Changing a nanobody's interface with a PqqD family chaperone

The target is a lasso peptide biosynthesis PqqD family chaperone from Paenibacillaceae.

Target sequence: MSHSLEFPNRLFTQADGNLVSDMNGEKVMLSIQSGKYYNLGEIGGRIWELIASPLSVGQITDILVNEYEVDPAECSQEVERFIQALSKEQLVRSMDALPE

Starting nanobody (residues are numbered sequentially along each chain): QVQLQESGGGLVQAGGSLRLSCTTSGLVDNIIFLSWFRQAPGEEREFVGAIMVSDGITDYADSVKGRFTISRDNAKNTFYLQMNSLKTEDTAVYYCAALHRPGRLGLELEEYWGQGTQVTVSS

This is the structural model for those sequences.
Amino acid sequence: MSHSLEFPNRLFTQADGNLVSDMNGEKVMLSIQSGKYYNLGEIGGRIWELIASPLSVGQITDILVNEYEVDPAECSQEVERFIQALSKEQLVRSMDALPE
Amino acid sequence: QVQLQESGGGLVQAGGSLRLSCTTSGLVDNIIFLSWFRQAPGEEREFVGAIMVSDGITDYADSVKGRFTISRDNAKNTFYLQMNSLKTEDTAVYYCAALHRPGRLGLELEEYWGQGTQVTVSS
């Protein structure tokens, strides 16, 4: 039921300007803008891979629920928290443009 | 433990060039990133550029892009910052840094820093 008209309109994708190293399925990222690093781990690394193309929180959640045996509601909350954390660090771009 | 030592700083006229070296020693396996930072008097430390050890990909802060180049000599455990077309605003103490994952367990990341080398660009 992920195709509902109530599906969130906001899409998230990777911001430019980051170097990402993959070490045995876990990702570590360096922001060129800030010089800060981020340990994304395995699940966060998977989310990062998924948003190489713009996706909503709902779309990310559907994929992860399908790939892992997790509760959809808990997964959605964790995906939203993770995306919000990336957004606060300017590591993702939002694609939900409102007309001016 | 990873130890870092910068060298090659000095006085140079604007428009000139200088090459900094950073020698790494100790447990240099599992270094993920090697980076350069700089700090001018009264300013916060600023990222300059980095190289990803696994595949040699580099990237740079906008302020130095096109003028500065990072390279490595793995046989000498040394990486370099080639600085061309230097400007007076490049005057700073330059630090090299390493991000290290000891033991390859994926649980801990450690940052190591050199002591810094002064670069002074005169007009």

Every structure and binding outcome here comes from prediction, and none has been measured.

Trial 1. The binder gets three changes: Phe33 to Val in CDR1, and Met52 to Leu and Ile57 to Val in CDR2. Phe33 rests on the target's Leu19 and Leu30, Met52 meets its Ser21, and Ile57 grazes its Leu19. The variant is predicted to bind much more weakly than the starting design, which remains the current lead. No reliable complex emerges. Valine may be too short to replace the ring, but the changes cannot be separated.

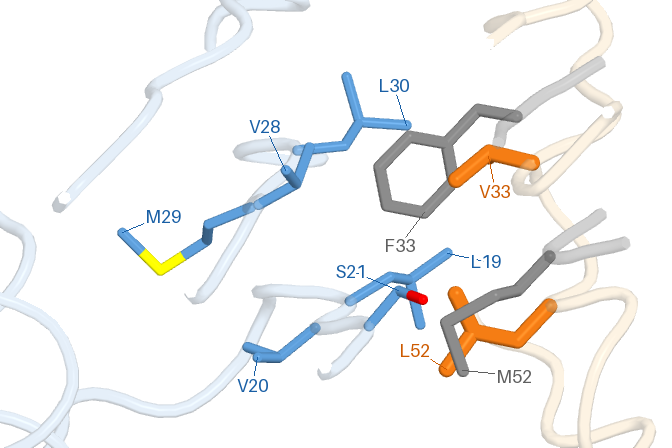
Phe33 to Val and Met52 to Leu near target Leu19, Ser21 and Leu30, with old side chains gray, new ones orange and target residues blue. These views use one predicted model apiece and draw its polar contacts as dashes; the discussion ignores those that don't recur across predictions.

Trial 2. Binder Ile32 to Leu comes with Met52 to Glu and, in CDR3, Pro102 to Lys. Ile32 lies against target Met23 and Val28, Met52 against Ser21, and Pro102 has no lasting contact. Predicted affinity is higher, and all three changes enter the current lead. Leu32 keeps the same partners, Glu52 hydrogen bonds to Ser21, and Lys102 stays clear. Binder Phe33 now also reaches target Val20, Ser21 and Met29. A carboxylate plausibly suits the serine hydroxyl better than methionine does.

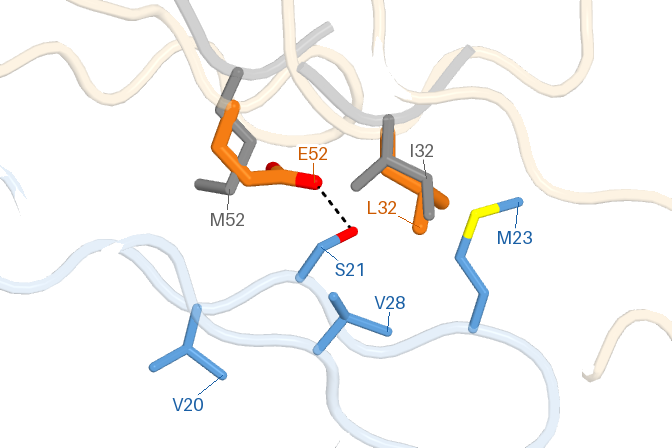
Ile32 to Leu and Met52 to Glu beside target Ser21, Met23 and Val28.

Trial 3. The changes are Ile51 to Leu, Leu99 to Tyr and Glu111 to Lys. Ile51 only brushes target Leu19, while the two CDR3 residues both lean on target Tyr37. This is expected to be a much weaker binder than the current lead. It has no dependable docking position. Added bulk and a reversed charge beside the same tyrosine are both reasonable suspects.

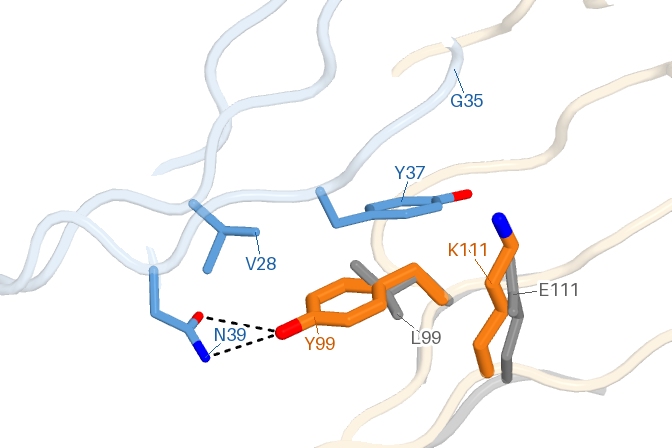
Leu99 to Tyr and Glu111 to Lys near target Val28, Tyr37 and Asn39.

Trial 4. Here the binder takes Ile57 to Val, Asp59 to Phe and Leu99 to Tyr. Ile57 now sits against target Leu19, Asp59 against target Leu19 and Ile32, and Leu99 against Tyr37. Predicted affinity falls far below the current lead's, and the placement is uncertain. Tyr99 is shared with trial 3, which suggests crowding at Tyr37, though it is never tested alone.

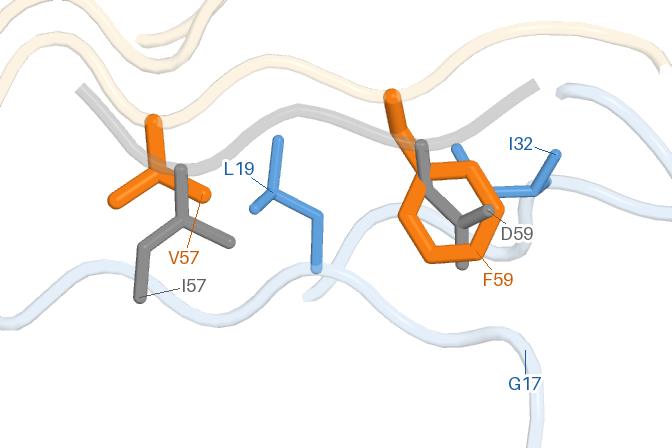
Asp59 to Phe and Ile57 to Val by target Gly17, Leu19 and Ile32.

Trial 5. Binder Leu32 to Ile restores the original residue where leucine contacts target Met23 and Val28. Predicted affinity is about the same, and the current lead keeps leucine. Isoleucine only skims Ser21, Met23 and Val28, yet either isomer seems adequate. The gain in trial 2 therefore probably owes more to Glu52 or Lys102.

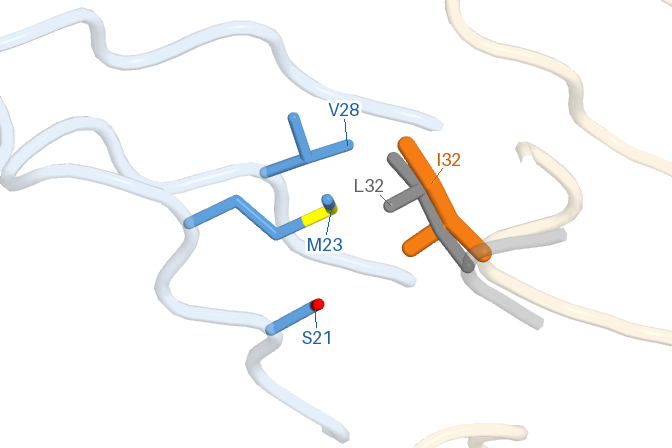
Leu32 to Ile next to target Ser21, Met23 and Val28.

Trial 6. Leu32 to Arg is combined with Asp59 to Glu and Leu107 to Tyr. Leu32 covers target Met23 and Val28, Asp59 touches target Leu19 and Ile32, and Leu107 in CDR3 lightly meets Glu26 and Asn39. The combination is predicted to bind much more weakly than the current lead. No convincing binding mode appears. Arginine would put a charge on a nonpolar patch, although the other two changes also add size and could contribute.

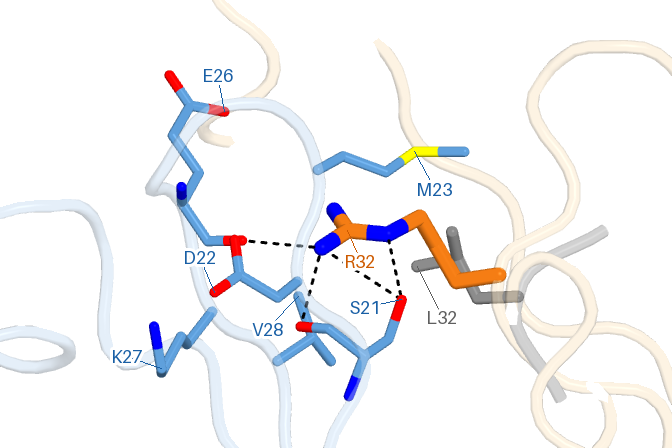
Leu32 to Arg among target Asp22, Met23, Glu26 and Val28.

Trial 7. The binder receives Phe33 to Lys, Ala50 to Phe and Ile51 to Trp. Phe33 spreads across target Leu19, Val20, Ser21, Val28, Met29, Leu30 and Tyr37. Ala50 just reaches Leu19 and Leu30, and Ile51 just reaches Leu19. The result is expected to be a far weaker binder than the current lead, with no trustworthy complex. A charge on this largely hydrophobic surface could explain it, as could two large rings crowding CDR2.

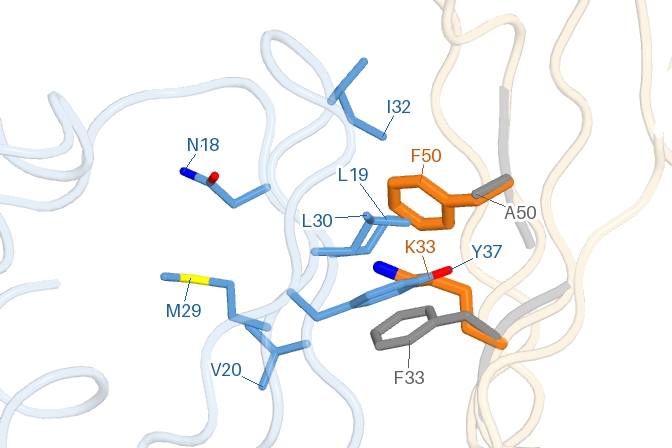
Phe33 to Lys and Ala50 to Phe, overlaid on the earlier design's pose, near target Leu19, Leu30 and Tyr37.

Trial 8. All the changes fall in CDR3: Arg104 to Tyr, Leu105 to Gly and Glu111 to Met. Arg104 has no regular partner, Leu105 grazes target Asn24, and Glu111 rests on target Tyr37. Predicted affinity is lower than the current lead's. Tyr104 brushes Asn24, Gly105 loses touch, and Met111 only skims Tyr37. Binder Leu109 picks up Tyr37, but Phe33 loses it and binder Ser35 loses its hydrogen bond to it. That rearrangement around the tyrosine may account for the drop.

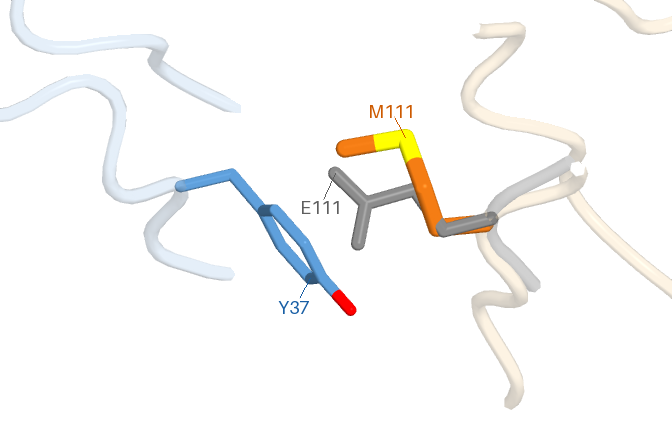
Glu111 to Met beside target Tyr37.

Trial 9. Leu99 to Gly removes a binder side chain that sits against target Tyr37. The variant is predicted to bind much more weakly than the current lead. It cannot be placed with confidence, and this time a single change is responsible. Glycine probably leaves a gap at the tyrosine and may also loosen the base of CDR3.

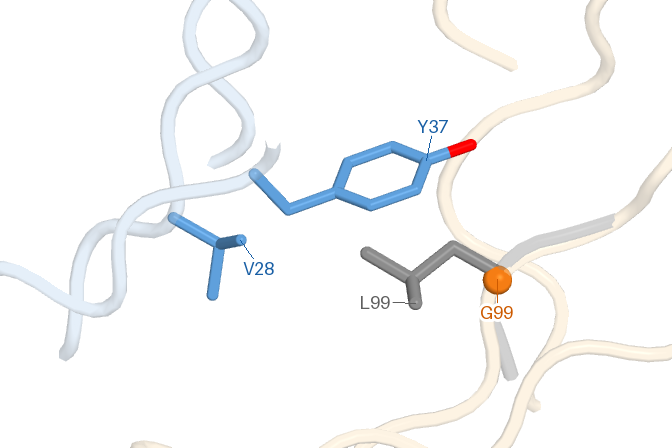
Leu99 to Gly, overlaid on the earlier design's pose, with target Val28 and Tyr37.

Trial 10. Asp55 to Arg reverses a charge in CDR2, where the aspartate makes only glancing contact with target Val20. This variant is predicted to bind more tightly and becomes the current lead. The contacts do not explain why: Arg55 has no stable partner, Phe33 loses target Met29, and Ile57 eases away from Leu19. Longer-range electrostatics is a plausible reason, since the target's acidic Asp22 lies on this stretch.

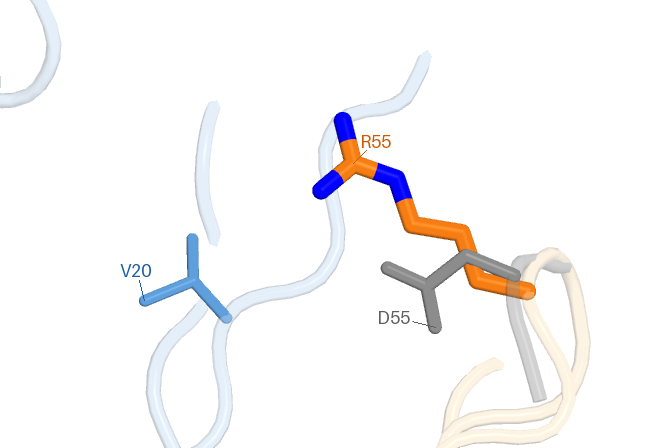
Asp55 to Arg near target Val20.

Trial 11. The only change is binder Phe33 to Gln, at the ring contacting target Leu19, Val20, Ser21, Val28, Leu30 and Tyr37. Predicted affinity is much lower than the current lead's, and no credible complex forms. A flexible polar amide likely cannot replace the broad hydrophobic face, which also makes the changes at 33 stronger suspects in trials 1 and 7.

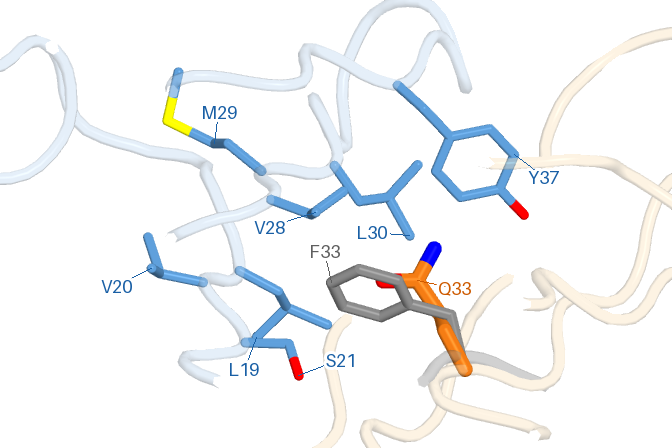
Phe33 to Gln, overlaid on the earlier design's pose, amid target Leu19, Val28, Leu30 and Tyr37.

Trial 12. Glu111 to His alters a binder residue lying against target Tyr37. A weaker binder than the current lead is expected. Histidine still meets the tyrosine, so the contacts offer little explanation. Glutamate's charge or shape may matter to the target or to CDR3 itself.

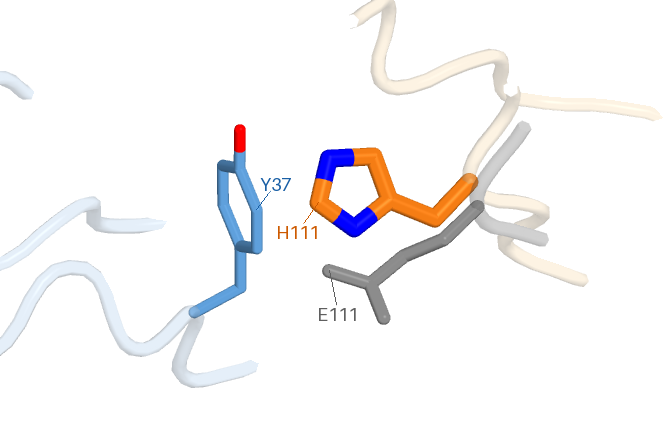
Glu111 to His against target Tyr37.

Trial 13. This one combines Ile57 to Val, Leu109 to Lys and Glu111 to Leu. Ile57 grazes target Leu19, Leu109 rests on Val28 and Asn39, and Glu111 on Tyr37. It is predicted to bind far more weakly than the current lead. Val57 and Leu111 keep their predecessors' partners, while Lys109 trades its packing for a salt bridge with target Glu26. An exposed ion pair may be poor compensation for uncovering Val28, but losing Glu111 is also a predicted liability.

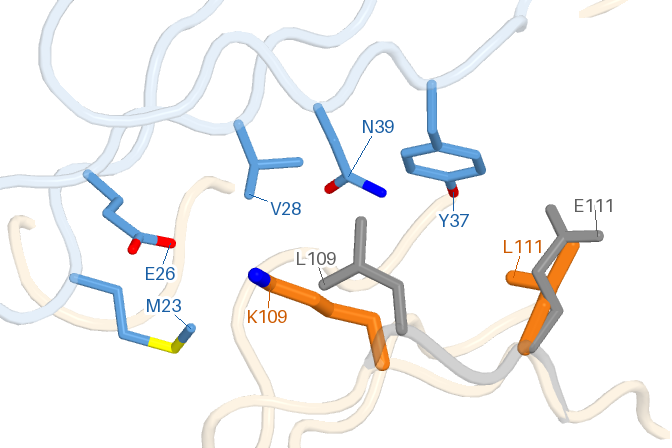
Leu109 to Lys and Glu111 to Leu near target Glu26, Val28, Tyr37 and Asn39.

Trial 14. Binder Leu109 to Tyr is tried alone, where leucine contacts target Val28 and Asn39. Predicted affinity comes out lower than the current lead's. Tyrosine keeps both partners and adds Met23, so lost contact is not the explanation. Perhaps the rigid ring, with its polar tip, fits less comfortably than leucine.

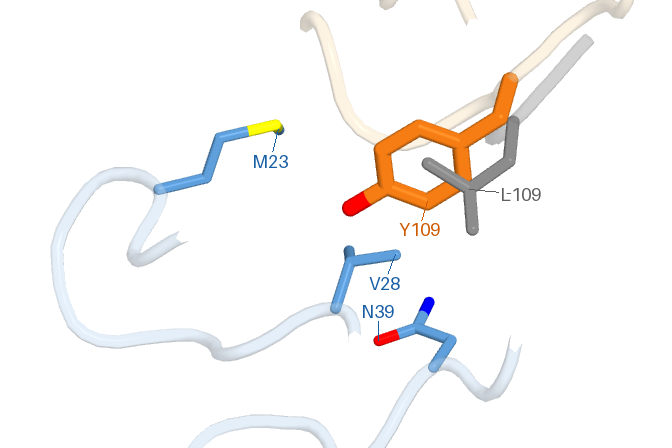
Leu109 to Tyr by target Met23, Val28 and Asn39.

Trial 15. Leu32 to Phe enlarges the binder side chain on target Met23 and Val28. The variant is predicted to bind more weakly than the current lead. Phe32 holds both contacts and adds Ser21, and Phe33 regains Met29, so the contacts again do not show the cost. Since leucine and isoleucine fare alike, this patch may prefer a medium aliphatic group to a ring.

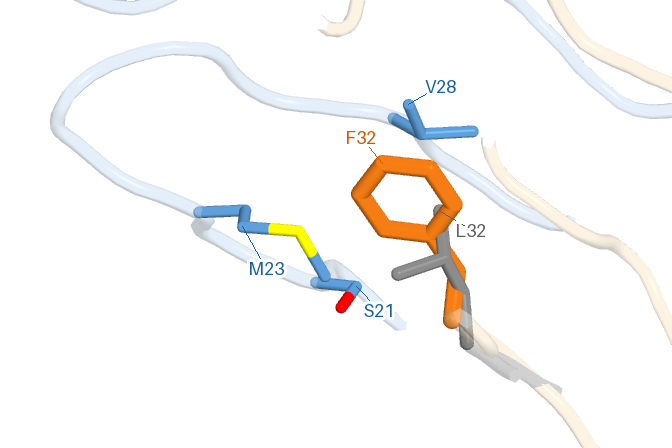
Leu32 to Phe beside target Ser21, Met23 and Val28.

Trial 16. The changes are Arg55 to Lys, His100 to Ala and Leu107 to Asn. Neither Arg55 nor His100 holds a consistent contact, and Leu107 brushes target Glu26 and Asn39. This is expected to be a stronger binder, and it takes over as the current lead. Lys55 forms a salt bridge with target Asp22 and hydrogen bonds to the Val20 backbone. Asn107 lies against Met23 and Glu26 and hydrogen bonds to Asn24 and Glu26, while Ala100 stays out of contact. Binder Phe33, Ile57 and Leu109 also gain packing on Met29, Leu19 and Met23, respectively. Well-matched polar partners probably help, though no single change can be credited.

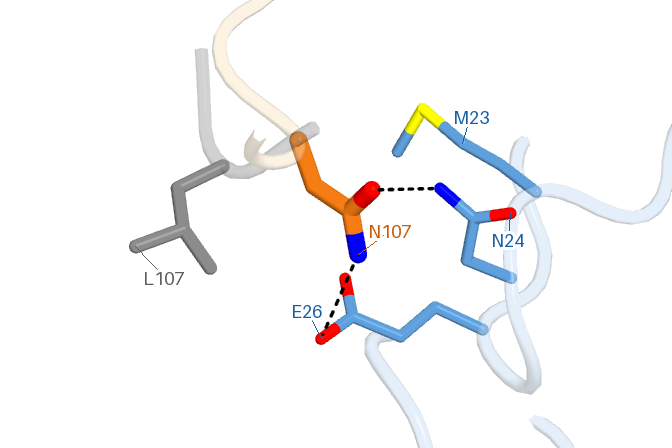
Leu107 to Asn with target Met23, Asn24 and Glu26.

Trial 17. The binder takes Leu32 to Ile, Phe33 to His and Asp59 to Arg. Leu32 meets target Met23 and Val28, Phe33 spans the surface around Leu19, Leu30 and Tyr37, and Asp59 touches target Leu19 and Ile32. Predicted affinity is far lower than the current lead's. Binder Ile32 retains only Val28. His33 keeps Leu19 and Tyr37 and hydrogen bonds to Ser21, while Arg59 rests on Gly17 and Leu19 and hydrogen bonds to the Gly17 backbone. Glu52 gains Leu19 but loses its Ser21 bond, and Lys55 loses both its links. Reduced hydrophobic coverage at 33 is a likely cause, though Arg59 may share the blame.

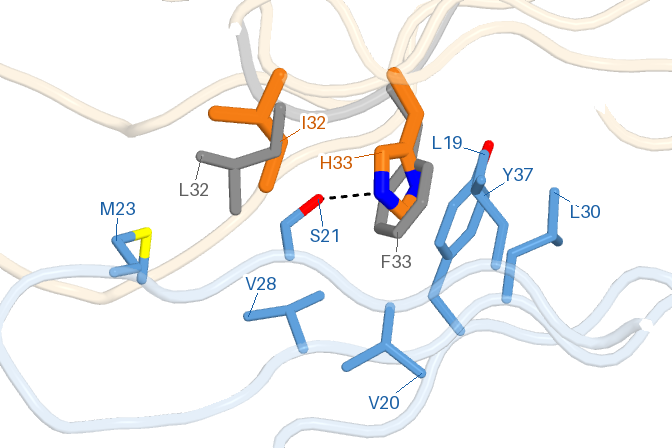
Phe33 to His and Leu32 to Ile near target Leu19, Ser21, Val28 and Tyr37.

Trial 18. Ala50 to Tyr is made alone, at a binder position in slight contact with target Leu19 and Leu30. The variant is expected to be a much weaker binder than the current lead. Its placement is unreliable. Alanine's light contact probably reflects a tight space with no room for a ring, consistent with Phe50 in trial 7.

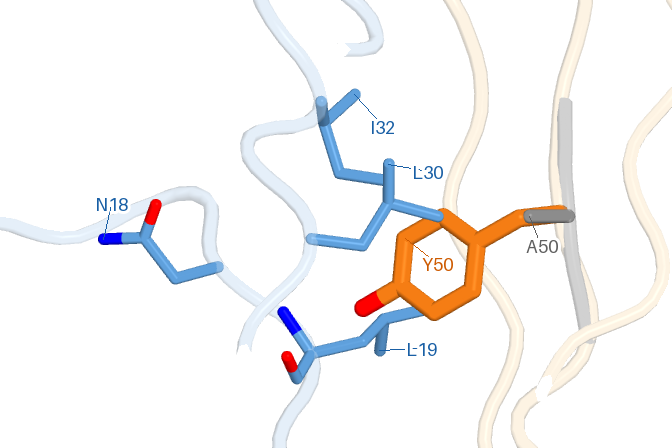
Ala50 to Tyr, overlaid on the earlier design's pose, near target Leu19, Leu30 and Ile32.

Trial 19. Binder Phe33 to Met swaps the ring lying across target Leu19 to Ser21, Val28 to Leu30, and Tyr37 for a flexible chain. It is predicted to bind more weakly than the current lead. Methionine keeps all those partners except Val28, while binder Leu32 also loses Val28 and Leu109 loses Asn39. The penalty is milder than with glutamine, suggesting that hydrophobicity does much of the work and the ring's shape adds to it.

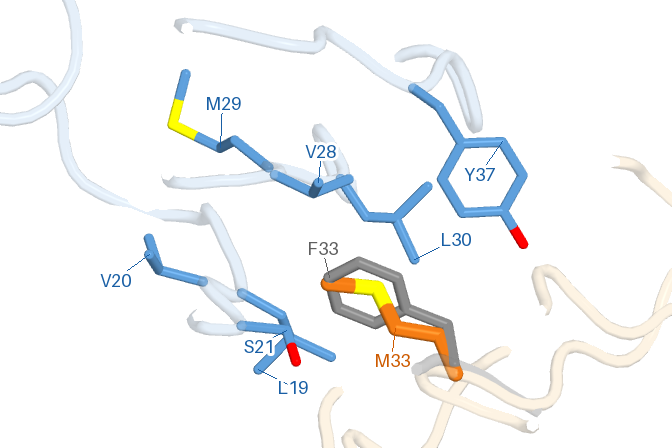
Phe33 to Met among target Leu19, Val28, Leu30 and Tyr37.

The best design overall is the one from trial 16, predicted to bind much more tightly than the start and with a confidently modelled interface. It carries Ile32 to Leu, Met52 to Glu, Asp55 to Lys, His100 to Ala, Pro102 to Lys and Leu107 to Asn.

Final sequence: QVQLQESGGGLVQAGGSLRLSCTTSGLVDNILFLSWFRQAPGEEREFVGAIEVSKGITDYADSVKGRFTISRDNAKNTFYLQMNSLKTEDTAVYYCAALARKGRLGNELEEYWGQGTQVTVSS

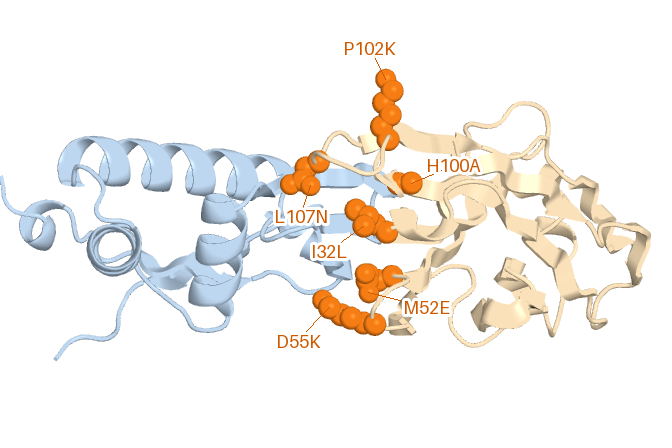
The whole final complex, with the target pale blue, the binder pale orange and side chains that differ from the start as orange spheres.

For this target, the predictions favor a hydrophobic center on its strands. Binder Phe33 covers the surface around Leu19, Val28 and Leu30, and Leu99 supports Tyr37. Medium aliphatic side chains suit binder positions 32 and 109, over target Met23 and Val28. Framework Phe47 meets target Leu30, Ile32 and Gly35, and Arg101 meets Met23, though neither is varied. Ile57 and Asp59 sit on target Leu19 and are changed only in combinations.

Around that center, the predictions favor a positive charge at binder position 55, near target Asp22, and glutamate at 111, beside Tyr37. Glu52 facing Ser21 and Asn107 facing Asn24 and Glu26 also look well suited, although each arrives with other changes. They argue against polar residues at 33, glycine at 99, and aromatic rings at 32, 50 or 109, even where a larger side chain touches more of the target.